The target is an acetyltransferase (GNAT) family protein from Roseobacteraceae, possibly a single domain of it.

Target sequence: MLQVIRRGWVRVAFDAQGPAGFIARDGQCIHALYVHPRARGTGLGRALLDQAKIDQPRLILWVLADNRPARGFYARQGFVEAGQGRGQGNDENLPDIRMVWHARADTGRQGDPA

Starting minibinder: MKKFKSFNELQFEIFQEYEKKKGLKPEKPQIKEIDFEEFLKMFEEFLKENGIDPKKYQKFFYKNN

Here is the predicted structure of the unmutated complex.
Amino acid sequence: MLQVIRRGWVRVAFDAQGPAGFIARDGQCIHALYVHPRARGTGLGRALLDQAKIDQPRLILWVLADNRPARGFYARQGFVEAGQGRGQGNDENLPDIRMVWHARADTGRQGDPA
Amino acid sequence: MKKFKSFNELQFEIFQEYEKKKGLKPEKPQIKEIDFEEFLKMFEEFLKENGIDPKKYQKFFYKNN
Repeated sequence: MLQVIRRGWVRVAFDAQGPAGFIARDGQCIHALYVHPRARGTGLGRALLDQAKIDQPRLILWVLADNRPARGFYARQGFVEAGQGRGQGNDENLPDIRMVWHARADTGRQGDPA
Repeated sequence: MKKFKSFNELQFEIFQEYEKKKGLKPEKPQIKEIDFEEFLKMFEEFLKENGIDPKKYQKFFYKNN
């Protein structure tokens, strides 16, 4: 069986100053998405997340409930809050929110997202 | 290495080591794929080299059955 294709990947954005951000995907789960402070506001977070969208019909992640900026970011990327959980791997029992993205069957309509 | 700033900063140090080891010198921004098993191996080796017990982070990388 092919392990590499099914296990996921880590993709790292490098710029002239070194690593600028990364995303880690394991199956349909986004394990980590991080953008270095020097690269914030450049669209890199979206670009990294788009890498995962190419390969998967559906993506899942957990974000701390108190992290409103991240929740807003993922909502703008088409994720919807889909329940509260205890976050698998969450060490401190901090409340988190499961967010889910589904690939659309037709993406031809651009225009004005609501 | 005296203290551990954050998990994300630790990962960037590992990616810097990876960049140096591979001789990467990007003149323009680019995204590179790192094999997930290679990443985990590099992470474990880095922790050991810095006197950090890898078992403390095992739950973030391995889903126990």

All structures and binding effects here are computed predictions, not measurements.

## Candidate 1

The swap is E to A at position 19, in the binder's first helix, where the glutamate rests against target F14. With it, the binder is predicted to hold the target more firmly, and this becomes the current lead. A19 keeps the contact, and binder P26 gains a backbone hydrogen bond to target A16. A small nonpolar group probably suits the aromatic ring better than a charged one.

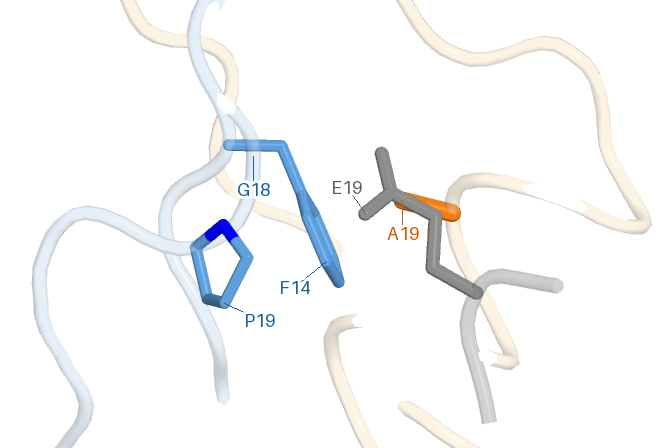
E to A at position 19 near target F14, G18 and P19, with the old side chain gray, the new one orange and target residues blue. Dashes in these pictures mark polar contacts in a single prediction; the text goes by what most predictions agree on, which may be fewer bonds.

## Candidate 2

The swaps are F to Y at position 15 and K to E at position 25. Helical F15 contacts target V12, P19 and F22, while loop residue K25 grazes target D15 and A16. The predicted interface becomes much weaker, and the lead stays. No reliable pose emerges. A glutamate might repel target D15, but the two effects are not separated.

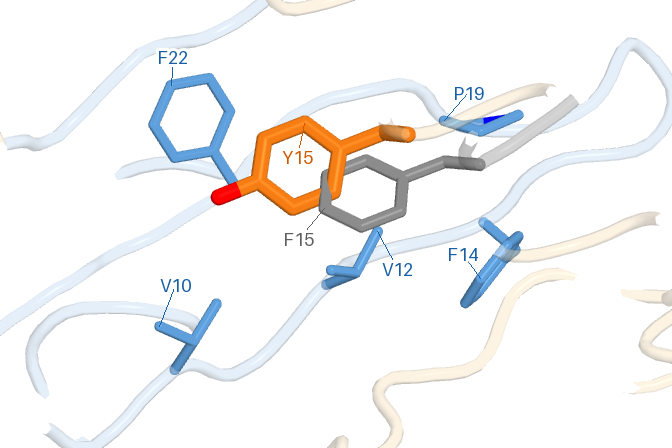
F to Y at position 15, with target V10, V12, F14, P19 and F22.

## Candidate 3

This pairs Y to M at position 18 with E to D at position 33. Helical Y18 lies against target F14. E33, on the binder's strand, contacts target W9 and forms a salt bridge with R11. The pair severely impairs predicted binding and is dropped. The model cannot place the binder with confidence, perhaps because an aromatic contact is gone or because aspartate has less reach.

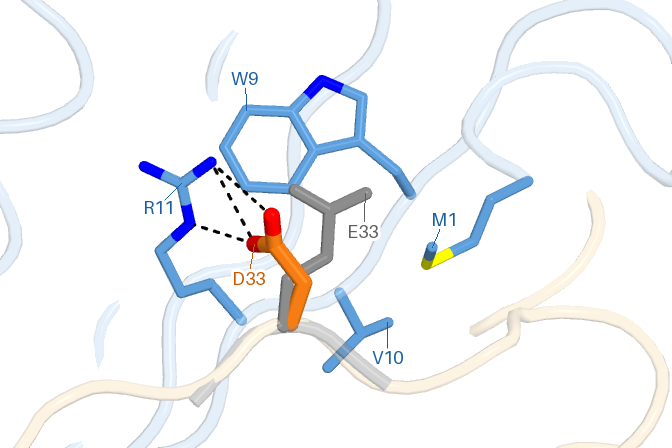
E to D at position 33, with target W9, V10 and R11.

## Candidate 4

The same positions, facing target F14 and W9/R11 respectively, receive Y to N at position 18 and E to K at position 33. The computed verdict is strongly destabilizing for binding, so neither is kept. The pose is again uncertain. Asparagine offers little nonpolar surface, and lysine may repel target R11.

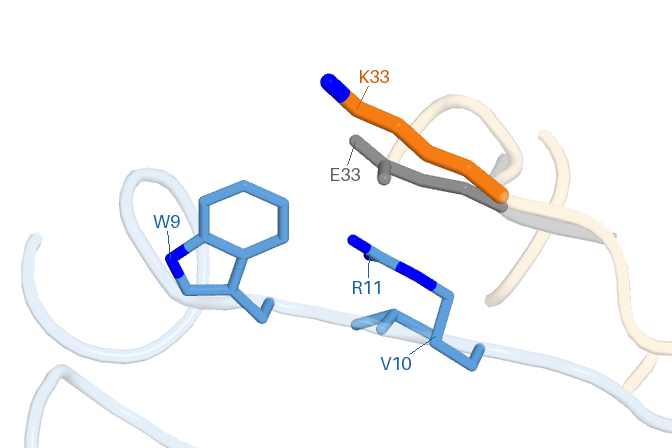
E to K at position 33, with target W9, V10 and R11.

## Candidate 5

The strand takes Q to L at position 30 and K to I at position 32. The old residues form backbone hydrogen bonds with target F14 and V12 respectively, and K32 also touches F14. Predicted binding is about equal to that of the current lead, which stays. Both bonds survive and L30 adds a contact with F14, but the pose shifts and binder Y18 and L24 leave that ring. Gains and losses may cancel.

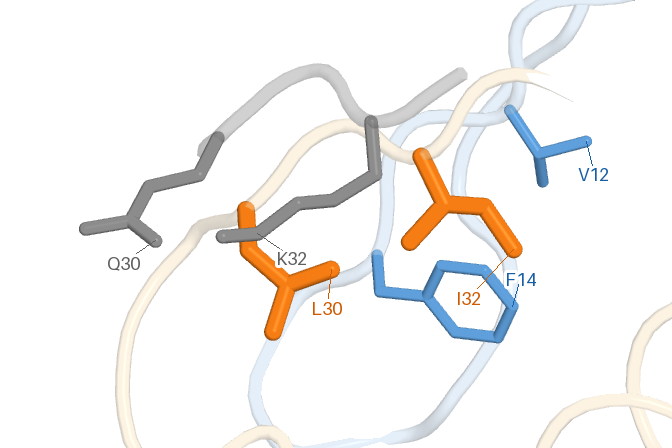
Q to L at position 30 and K to I at position 32, with target V12 and F14.

## Candidate 6

The binder is altered by Q to Y at position 16, a helix site against target P19, and K to M at position 28, a loop site skimming target F14. Its predicted grip loosens sharply, and both swaps are discarded. Tyrosine could crowd the target's loop, though without a dependable pose this is a guess.

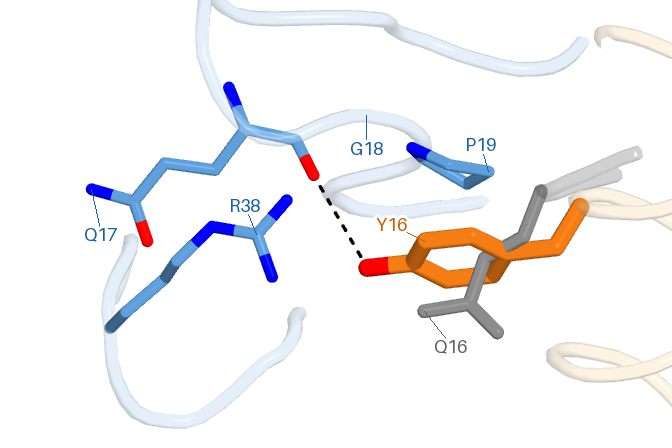
Q to Y at position 16, with target Q17, G18, P19 and R38.

## Candidate 7

The swaps are E to L at position 33, the partner of target W9 and R11, and Y to T at position 62, in the binder's tail with no lasting target contact. The binder is predicted to hold about as firmly as before, so the lead is unchanged. L33 still touches both residues without a salt bridge, which suggests the charge is dispensable, although new contacts near the target's N-terminus may compensate.

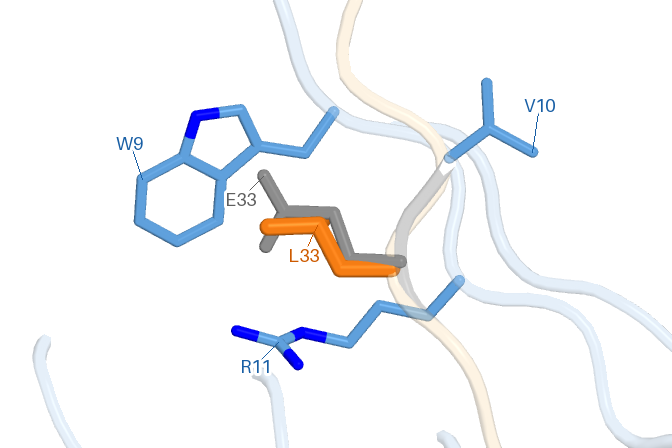
E to L at position 33, with target W9, V10 and R11.

## Candidate 8

This combines P to I at position 29, just before the strand and only brushing target F14 and D15, with N to Q at position 65, at the free C-terminus. The modelled interface becomes stronger, and this is the new lead. I29 reaches target A13 and L44, and binder F39 regains target V10. Q65 makes no steady contact, so isoleucine's hydrophobic packing is the likelier, though unisolated, cause.

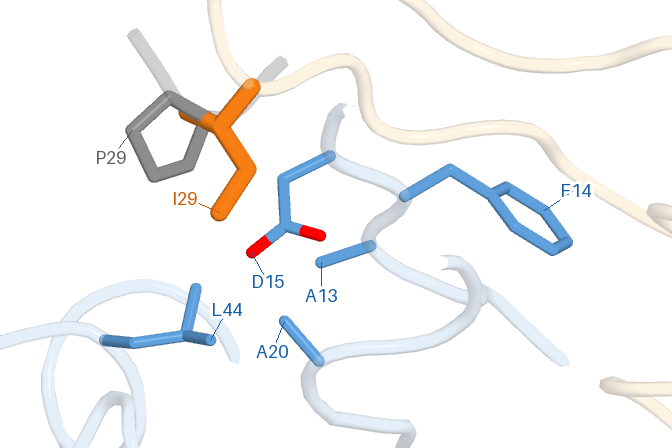
P to I at position 29, with target A13, F14, D15, A20 and L44.

## Candidate 9

The swaps are F to I at position 39, in the second helix against target V10, and K to E at position 63, in the tail with no steady partner. Together they badly impair predicted binding and are not retained. No credible pose results. The lost ring may have supported the interface or the binder's fold, but the charge reversal could also matter.

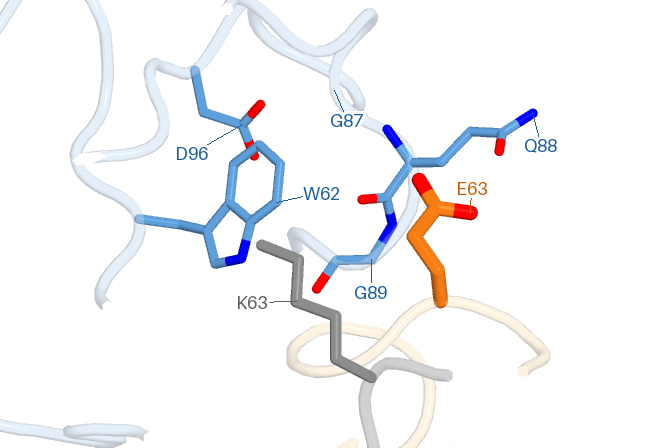
K to E at position 63, laid onto the current lead's pose, with target W62, G87, Q88, G89 and D96.

## Candidate 10

Here F to L at position 4, a loop site off the interface, joins E to T at position 33, opposite target W9 and R11. The computed verdict is neutral, and the lead stands. T33 keeps both contacts and hydrogen-bonds to R11, plausibly standing in for the salt bridge. Threonine also suits strands.

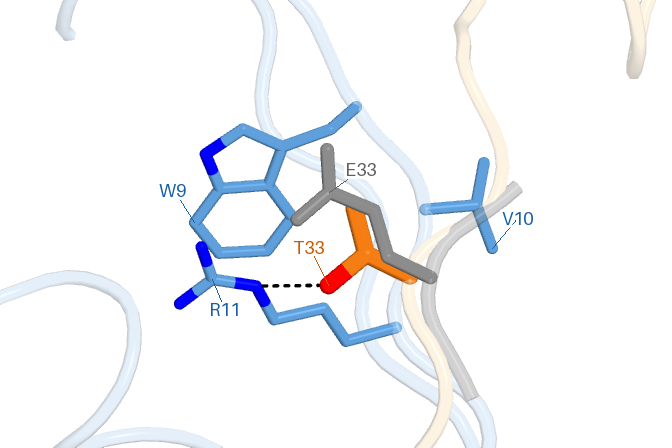
E to T at position 33, with target W9, V10 and R11.

## Candidate 11

The swap is L to F at position 40, in the second helix, where leucine has no consistent target contact. Predicted binding is worse than that of the current lead, so it is dropped. F40 makes no steady contact either, leaving the loss unexplained.

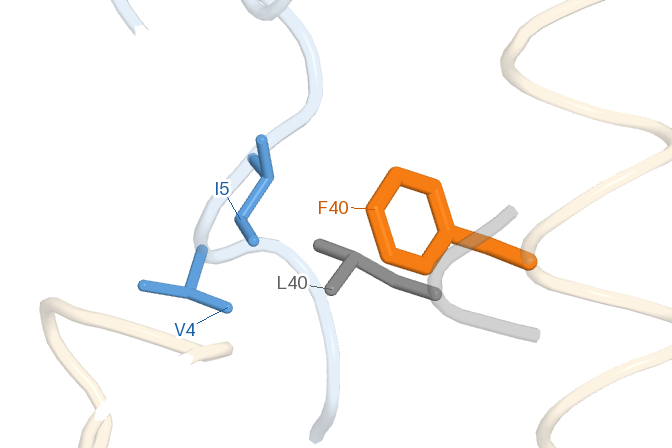
L to F at position 40, with target V4 and I5.

## Candidate 12

The binder's loop is altered by K to G at position 28, where lysine lightly touches target F14. Its predicted grip loosens, and the lysine stays. G28 only grazes target F14, D15 and A16. Binder I34 gains contacts, but I29, E33 and F39 lose target A13, W9 and V10 respectively. Glycine's flexibility may unsettle the adjoining strand.

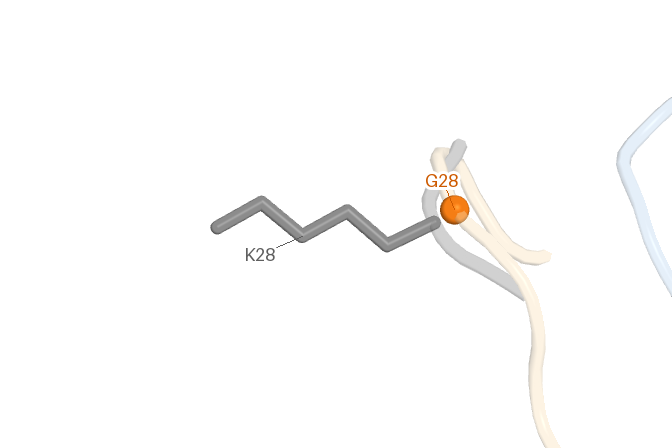
K to G at position 28, with no target residue close enough to draw.

## Candidate 13

The swaps are F to M at position 12, F to Y at position 15 and D to S at position 35. In the first helix, F12 contacts target P19, F22, Y34 and H36, and F15 contacts target V10, V12, P19 and F22. D35, ending the strand, has no steady partner. The binder is predicted to hold more firmly, and all three enter the lead.

The pose shifts: M12 adds target A20, Y15 adds target F14, and S35 brushes target G8 and W9. Flexible methionine may fit this surface better, though no swap is isolated. Y15 is tolerated here, which points toward the swap at position 25 as the trouble in candidate 2.

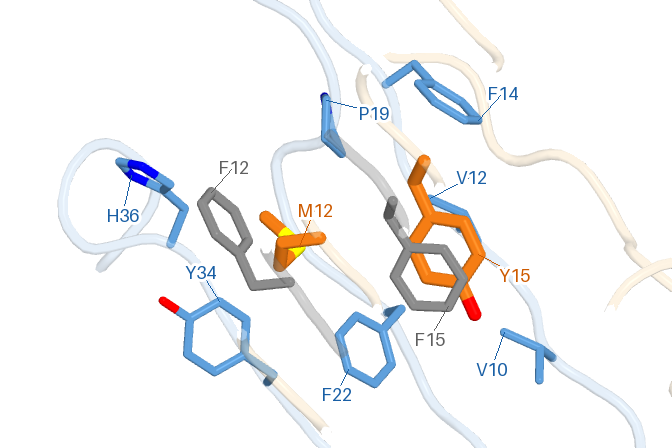
F to M at position 12 and F to Y at position 15, with target V10, V12, F14, P19, F22, Y34 and H36.

## Candidate 14

The swap is K to V at position 32, which pairs with target V12 and touches F14. The predicted interface becomes neither stronger nor weaker, and the lead holds. Valine preserves both interactions. As with isoleucine earlier, the backbone bond seems to matter more than the side chain.

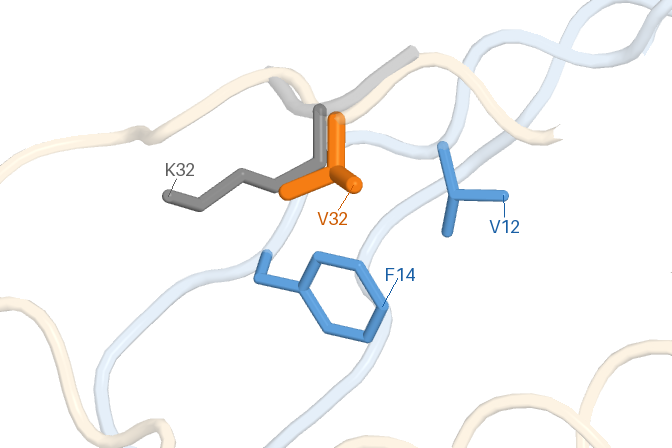
K to V at position 32, with target V12 and F14.

## Candidate 15

K to V at position 32, beside target V12 and F14, returns with Y to F at position 15, which contacts target V10, V12, F14, P19 and F22. The pair doesn't appreciably move predicted binding and is set aside. F15 keeps all of tyrosine's partners. Since valine alone is neutral, the hydroxyl appears to add little.

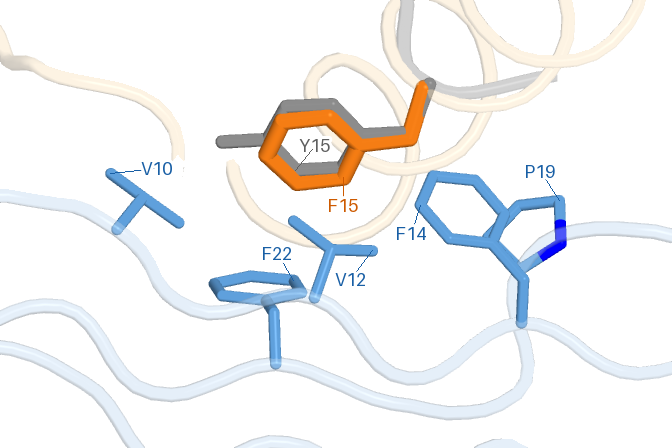
Y to F at position 15, with target V10, V12, F14, P19 and F22.

## Candidate 16

This pairs Q to K at position 11, in the first helix against target F22, with L to D at position 40, which has no steady target contact. The computed verdict is stabilizing for binding, making this the current lead. K11 stays on F22, D40 remains off the interface, and binder F36 gains target V10, A24 and H31. Lysine may favor the aromatic ring, or aspartate may reposition the second helix, but the contributions cannot be separated.

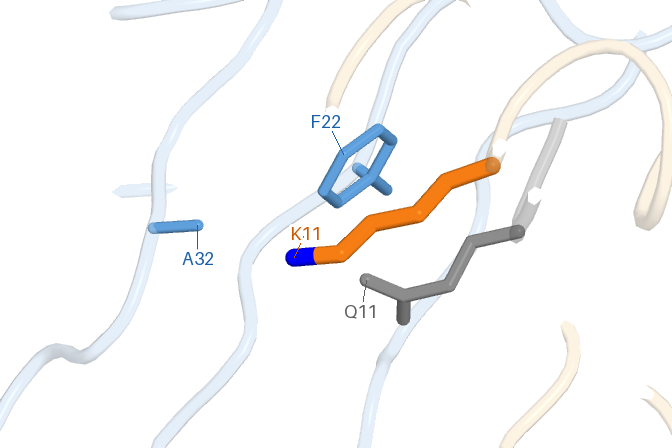
Q to K at position 11, with target F22 and A32.

## Candidate 17

The swaps are E to D at position 33, facing target W9 and R11, and Y to F at position 62, which now rests on target H31. Predicted binding is far worse than that of the current lead, so both are dropped. The pose is unresolved. Aspartate, a poor strand former, is shared with candidate 3 and is therefore suspect, though never tested alone.

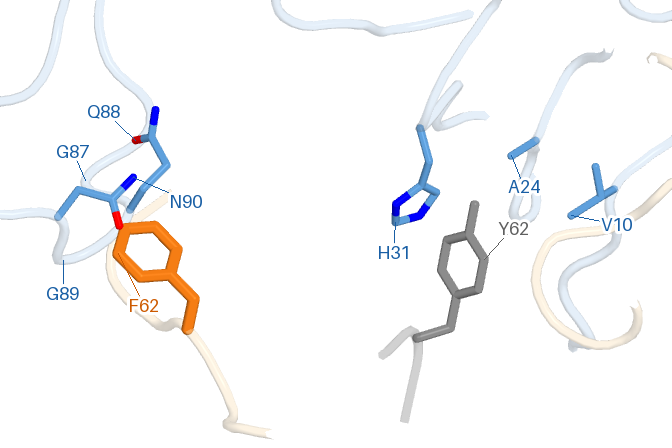
Y to F at position 62, laid onto the current lead's pose, with target V10, A24, H31 and N90.

## What the target favors

Candidate 16 is the best overall, with a confidently modelled interface and far better predicted binding than the start. It carries K11, M12, Y15, A19, I29, S35, D40 and Q65.

Final sequence: MKKFKSFNELKMEIYQEYAKKKGLKPEKIQIKEISFEEFDKMFEEFLKENGIDPKKYQKFFYKNQ

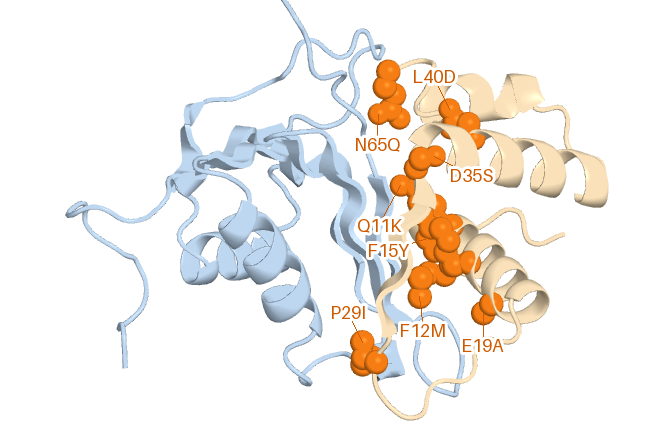
The final complex, with the target pale blue, the binder pale orange and side chains that differ from the start as orange spheres.

The predictions favor a binder strand whose positions 30, 32 and 34 form backbone bonds with target F14, V12 and V10. Side chains at 30 and 32 have some freedom. Position 33, against target W9 and R11, accepts glutamate, threonine or leucine in the combinations tried.

Largely nonpolar packing carries the rest. In the binder, the predictions favor methionine at 12 and an aromatic ring at 15 over target P19 and F22, lysine at 11 beside F22, and tyrosine at 18 and alanine at 19 against F14. They also favor isoleucine at 29, ahead of the strand, and phenylalanine at 36, which covers target V10, A24 and H31.

The clearest swaps to avoid are glycine at 28 and phenylalanine at 40, each predicted to weaken binding alone. Aspartate or lysine at 33, replacing Y18, and the swaps tried at 16, 25, 39 and 63 appear only in pairs with large predicted losses, as do methionine at 28 and phenylalanine at 62, so their individual effects remain uncertain.